# Mutating a minibinder against methionine-tRNA ligase

Target, a bacterial methionine-tRNA ligase (possibly one domain of it): MKPLITYDDFAKLDIRVGTVINCEEKEGSEKLLRLTVDFGEHGMRNILSGIKKWYKPSDLIGKQFVFVFNLAPRKMMGEESEGMILAAEGKKPQPLKPKSKVPPGAPIL

Starting binder, 77 residues: GEDDDQVIFRDENGKVVLAIDLDSPDLERYVEPMLKIFEGKSPEAVRAFFERNLEGMNERQRAVARELLREVLRALQ

Computed backbone of the complex, before any changes:
């Protein structure tokens, strides 16, 4: 079990719903998909995710998922990723979704 | 998908490449993603892409797609 955190620690996270408006396979990668994610008034983000083995672009485009919005940008195969999709771990990762459609950029509390 | 809440754009092979909410109040934010799709393409190719996609759309979807085309063409000037 991970150590306990304070509410102030949790409050540092900016977690939001985003709508995937475009998705492409990363050139030369067996693992990475490139997501263009609409966060509404907070803008569009380029986010890379290592779920290519289990998902094709048509599985993701048009759908909403939950993202960490304030993760420091990371380079993945020479391309910057501006956030992280949250997924339940298992044999096939399960990206988290809102129960029903919400405005893009809606915060998770 | 088959969701009437969205405008779906497909490539020449029928694969989905872009999804846009019909109720979006600001179509300008979709322009940059569309410009990436059209990188290196002529205005004629951009119009052909939209025209091909319009054939499968209902009237609400076509109205949004036409407005987006206007925004994309404006951005190319």
């Amino acid at each position: 079990m991970k150590p306990l955190i304070t509410y102030d620690d949790f409050a540092k996270l900016d977690i939001r719903v985003g709508t995937v408006i475009n998705c492409e396979e990363k050139e030369g990668s067996e693992k990475l998909l490139r997501l263009t994610v609409d966060f509404g008034e907070h803008g569009m983000r380029n986010i890379l995710s290592g779920i290519k083995k289990w998902y094709k672009p048509s599985d993701l485009i048009g759908k909403q998922f939950v993202f960490v919005f304030n993760l420091a940008p990371r380079k993945m195969m020479g391309e910057e990723s501006e956030g992280m999709i949250l997924a339940a771990e298992g044999k096939k990762p399960q990206p988290l979704k809102p129960k029903s459609k919400v405005p893009p950029g809606a915060p998770i509390l | 998908g088959e969701d009437d809440d969205q405008v779906i754009f497909r490539d020449e092979n029928g694969k989905v490449v872009l999804a846009i909410d019909l109720d979006s109040p600001d179509l300008e934010r979709y322009v940059e993603p569309m410009l990436k799709i059209f990188e290196g393409k002529s205005p004629e190719a951009v119009r052909a892409f939209f025209e091909r996609n319009l054939e499968g759309m209902n009237e609400r979807q076509r109205a949004v797609a036409r407005e987006l085309l206007r925004e994309v063409l404006r951005a190319l000037q």

The site centers on an exposed target strand carrying I21. The binder's second strand pairs with it through a backbone hydrogen bond from A19, while binder L18, Y30 and P33 gather around I21. Target I61 and G62 meet the binder's sheet, target D38 and M44 meet its first helix, and target K101 offers a positive charge nearby.

All structures and binding changes here are computed predictions, not measurements.

## L to I at position 18, A to F at 19, R to T at 29

Computed binding drops sharply with these three mutations, and no reliable pose emerges. Originally, L18 rests on target I21, A19 lies against target I61, and R29 forms a salt bridge with target D38. The bulky phenylalanine may obstruct strand pairing, but its effect is not isolated.

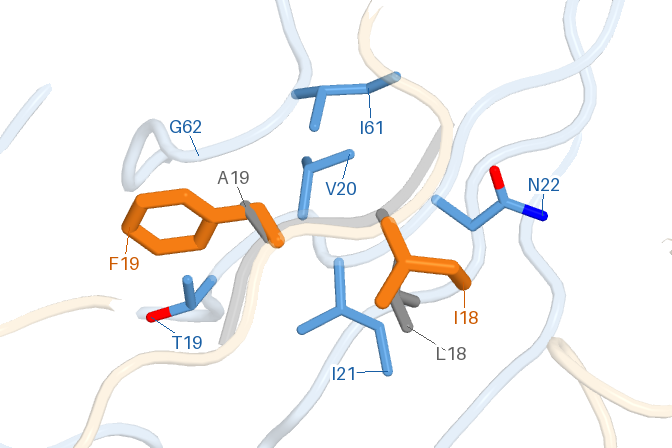
A to F at position 19 and L to I at 18 near target I21 and I61, with old side chains gray, new ones orange and target residues blue. Throughout, dashed lines are the polar contacts of just the one model drawn; some don't hold up in repeat predictions, and the text doesn't count them.

## A to R at position 19

Arginine here sends computed binding far down. The candidate cannot be placed with confidence, so its contacts are unknown. Alanine sits where the two backbones meet, and a long, charged side chain probably finds little room beside target I61.

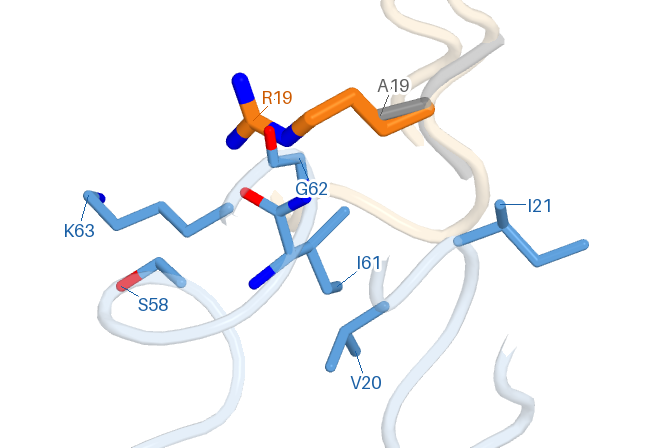
A to R at position 19, laid onto the earlier design's pose near target I21 and I61.

## P to I at position 33

With isoleucine, computed binding goes down. P33, in the first helix, touches target I21, whereas the new candidate has no dependable pose. Isoleucine is a reasonable chemical partner for that nonpolar surface, so the difficulty may be its size or shape.

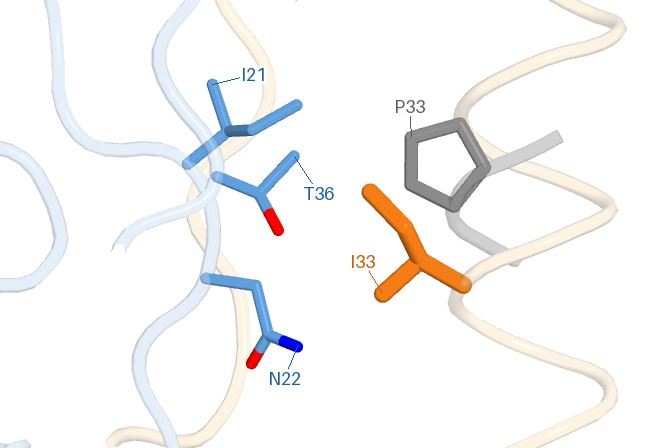
P to I at position 33, with target I21, N22 and T36.

## V to E at position 17

This mutation lowers computed binding and leaves the pose uncertain. V17 hydrogen-bonds to target N22 through its backbone, which glutamate could also do. One possible explanation is that valine, with its strong preference for strands, better holds that backbone in place.

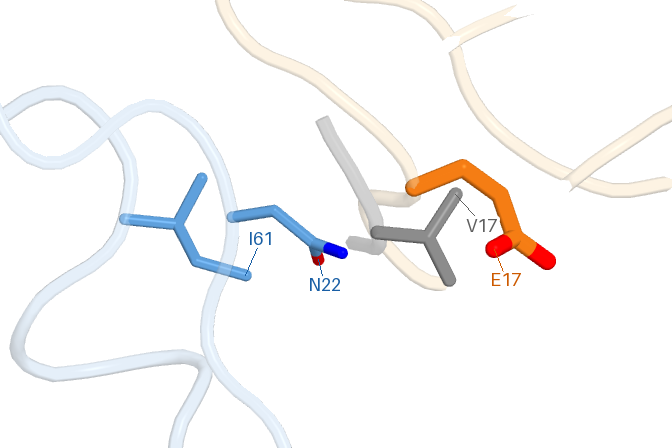
V to E at position 17, beside target N22 and I61.

## P to R at position 33

Computed binding falls steeply with arginine. Proline's contact with target I21 has no trustworthy counterpart in the new model. A long, charged side chain is plausibly a poor match for this hydrophobic spot.

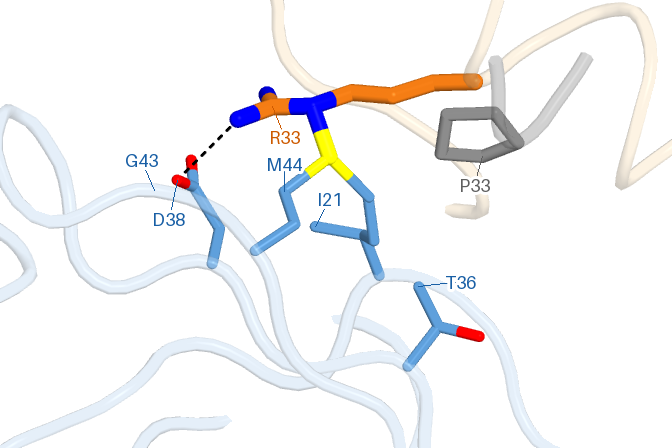
P to R at position 33, with target I21, T36, D38 and M44.

## Q to L at position 6

Leucine takes computed binding down. Q6, on the first strand, lies against target G62 and hydrogen-bonds to its backbone. Leucine's side chain cannot make that bond, and the pose is too doubtful to show any packing in return.

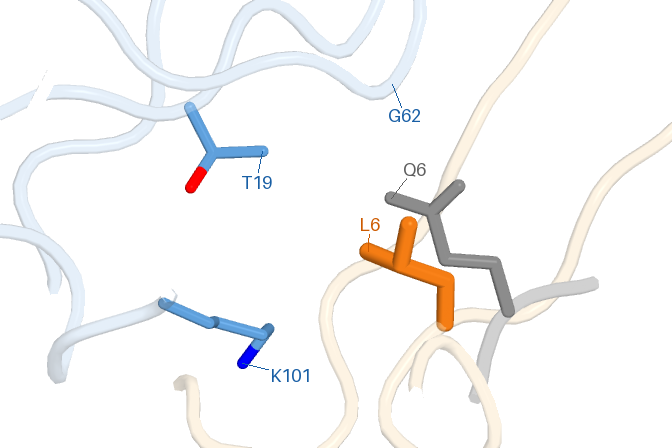
Q to L at position 6, near target T19, G62 and K101.

## V to M at position 16, A to L at 19, P to A at 33

Together, these mutations cause a large drop in computed binding, with no settled pose. In the current lead, V16 and A19 both touch target I61, and P33 touches target I21. Enlarging the first two could crowd I61, while alanine could cover I21 less well. Their effects cannot be separated.

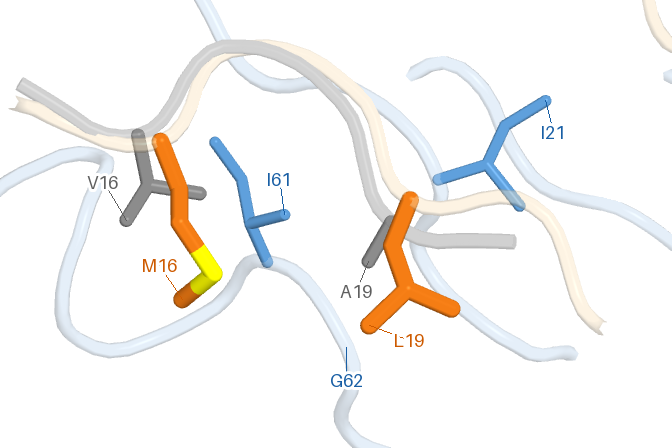
A to L at position 19 and V to M at 16, with target I21, I61 and G62.

## Q to I at position 6

Computed binding rises sharply with isoleucine, and this candidate becomes the current lead. I6 gives up the hydrogen bond to target G62 but still packs there, and it also reaches target K101.

Elsewhere, binder D21 gains a hydrogen bond to target T19, nestles against T19 and P104, and no longer sits near the like charge of target D38. The hydrogen bond from binder V17 to target N22 is lost, as is the salt bridge from binder R29 to target D38. Since leucine has the opposite effect, hydrophobicity alone is an unlikely explanation. Isoleucine branches at its beta carbon, which may suit the strand and seat the sheet better.

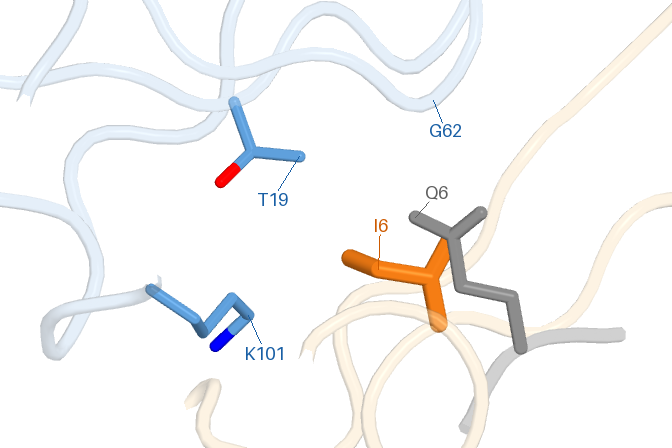
Q to I at position 6, near target T19, G62 and K101.

## D to F at position 5, I to Q at 8, D to T at 21

This combination drives computed binding far down and yields no credible pose. In the current lead, D5 leans on target K101, and I8 only grazes target I61 and G62. D21 bonds to target T19 and pairs with the charge of K101. Threonine cannot keep that salt bridge, a likely cost, though the other mutations may contribute.

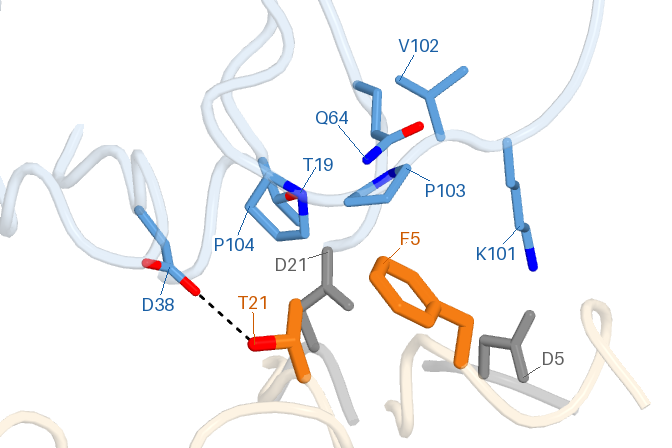
D to T at position 21 and D to F at 5, with target T19, K101 and P104.

## I to F at position 6

Phenylalanine brings a steep fall in computed binding. Isoleucine fits against target G62 and K101, while the ring's placement is unresolved. It may be too large, consistent with a position that selects for shape.

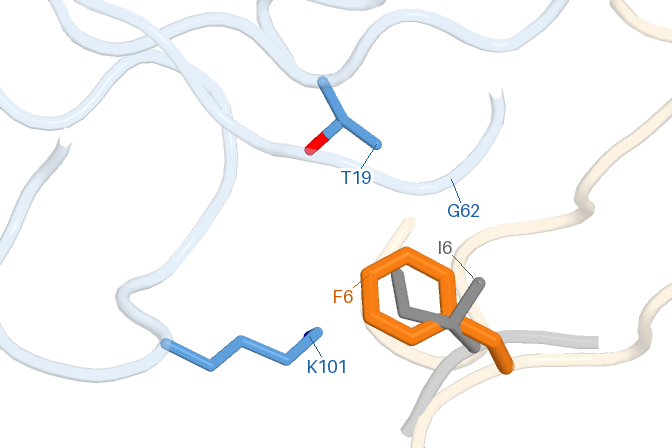
I to F at position 6, near target T19, G62 and K101.

## A to R at position 19, alongside I6

Computed binding again goes far down with arginine, and the complex is not reliably modelled. A19 in the current lead still pairs with the backbone of target I21 and touches I61, so the space presumably remains too tight.

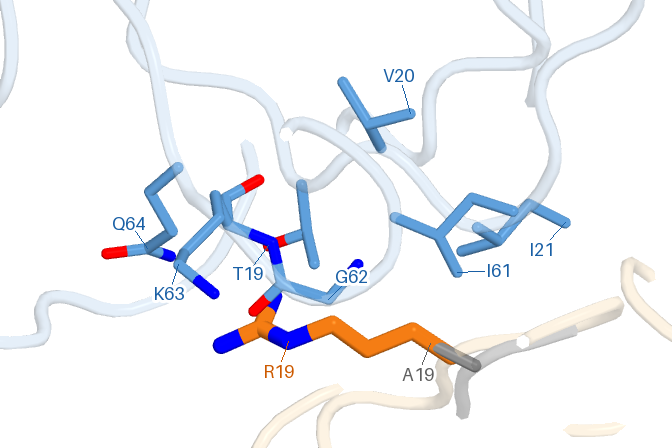
A to R at position 19, superimposed on the earlier design's pose near target I21, I61 and G62.

## I to Q at position 6, L to I at 18, S to E at 24

These mutations reduce computed binding greatly, and the pose shifts. Q6 recovers its hydrogen bond to target G62 but leaves K101. I18 only brushes target I21, where leucine packed, and E24 loses serine's hydrogen bond to target D38, whose charge may repel it.

Binder D21 also lets go of target T19. New contacts, including a salt bridge from binder D5 to target K101, apparently do not compensate. Undoing I6 probably explains part of the loss, given its earlier effect alone.

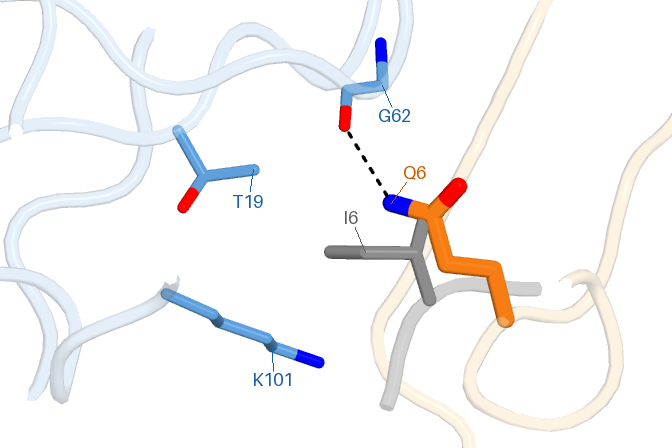
I to Q at position 6, with target T19, G62 and K101.

## P to V at position 33

Valine raises computed binding and joins I6 in the current lead. Like proline, it packs against target I21. Binder V17 regains its backbone hydrogen bond to target N22, while binder D5 leaves target K101.

Valine may be compact enough to fit where isoleucine and arginine do not. Those were tested before I6 was present, however, so the comparison is imperfect.

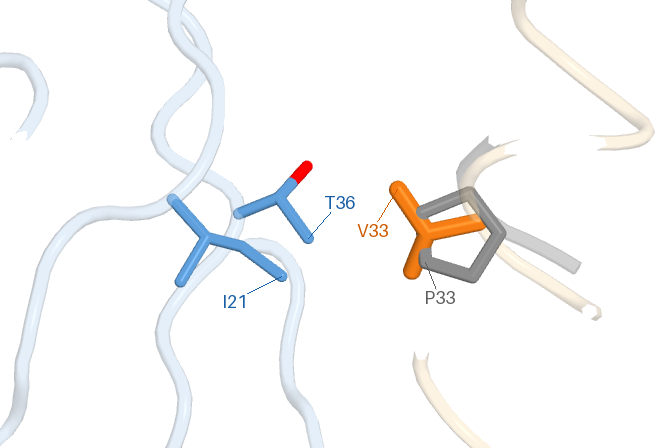
P to V at position 33, beside target I21 and T36.

## D to E at position 23

Computed binding is essentially unchanged with glutamate, so the mutation is not kept. Either acid forms a salt bridge from this loop to target K101. The longer one also touches target P103, without evident benefit.

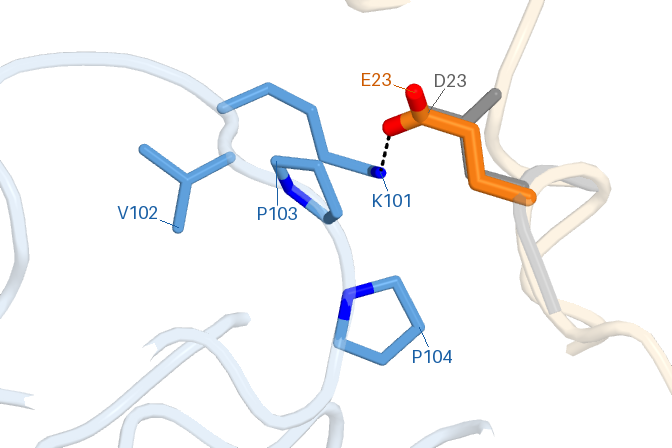
D to E at position 23, with target K101 through P104.

## L to F at position 18, D to E at 23, D to R at 26

Computed binding goes up, and all three mutations enter the current lead. F18 only skims target I21 and I61, as leucine does by this stage, and E23 keeps the salt bridge to target K101. R26 rests against target E41, where aspartate had no stable contact. Binder V17 loses its bond to target N22, and binder R29 leaves target G43.

Replacing a negative charge with a positive one near E41 is a plausible source of the gain, especially as E23 alone is neutral. No candidate separates R26 from F18, though.

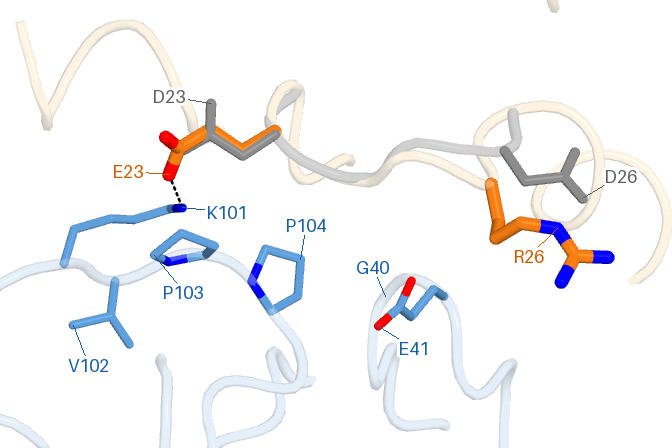
D to E at position 23 and D to R at 26, with target E41, K101 and P103.

## G to D at position 1

Aspartate leaves computed binding about level, and the current lead stays. Neither residue makes a lasting target contact from the binder's N terminus.

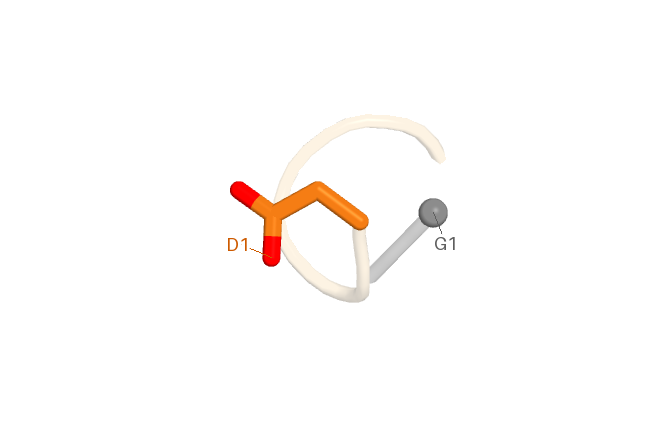
G to D at position 1, with no target residue close enough to draw.

## E to I at position 2, R to D at 26, Y to Q at 30

Computed binding declines with this set. I2 makes less contact with target K101 than glutamate did, and D26 loses target E41. Y30 lies against target I21, D38 and M44 and hydrogen-bonds to D38, whereas Q30 keeps only M44.

Binder I6 and E23 gain packing on target T19 and P104, respectively. Losing the tyrosine and arginine contacts may outweigh that, but no single mutation can be blamed.

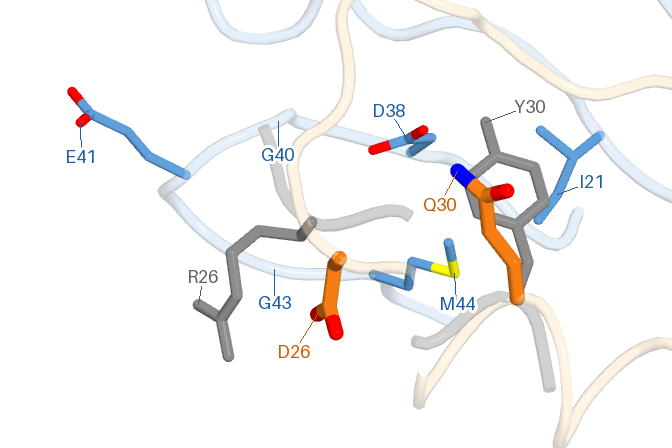
Y to Q at position 30 and R to D at 26, with target I21, D38, E41 and M44.

## The final design

The best design overall: GEDDDIVIFRDENGKVVFAIDLESPRLERYVEVMLKIFEGKSPEAVRAFFERNLEGMNERQRAVARELLREVLRALQ

It carries Q to I at position 6, L to F at 18, D to E at 23, D to R at 26 and P to V at 33. Its computed binding is far above that of the starting binder, and its interface is confidently predicted.

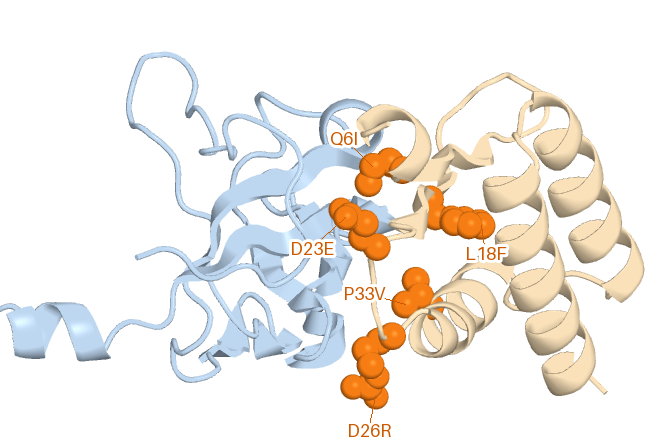
The final complex, with the target pale blue, the binder pale orange and side chains that differ from the start as orange spheres.

## What this target wants from a binder

The predictions favor a strand paired with the backbone of target I21, with small alanine at binder position 19. They prefer compact, beta-branched hydrophobic residues nearby: isoleucine at 6 against target G62 and K101, and valine at 33 against target I21 and T36. Binder Y30 combines aromatic packing with a hydrogen bond to target D38, although it is never tested alone.

Around that core, the favored design has acids at positions 21 and 23 facing target K101, serine at 24 bonding to target D38, and arginine at 26 beside target E41. Support for these comes mostly from modelled contacts and combined mutations.

The predictions argue against bulky residues at 19, leucine or phenylalanine at 6, glutamate at 17, and arginine or, less certainly, isoleucine at 33. At the center of this interface, side-chain shape appears to matter as much as hydrophobicity.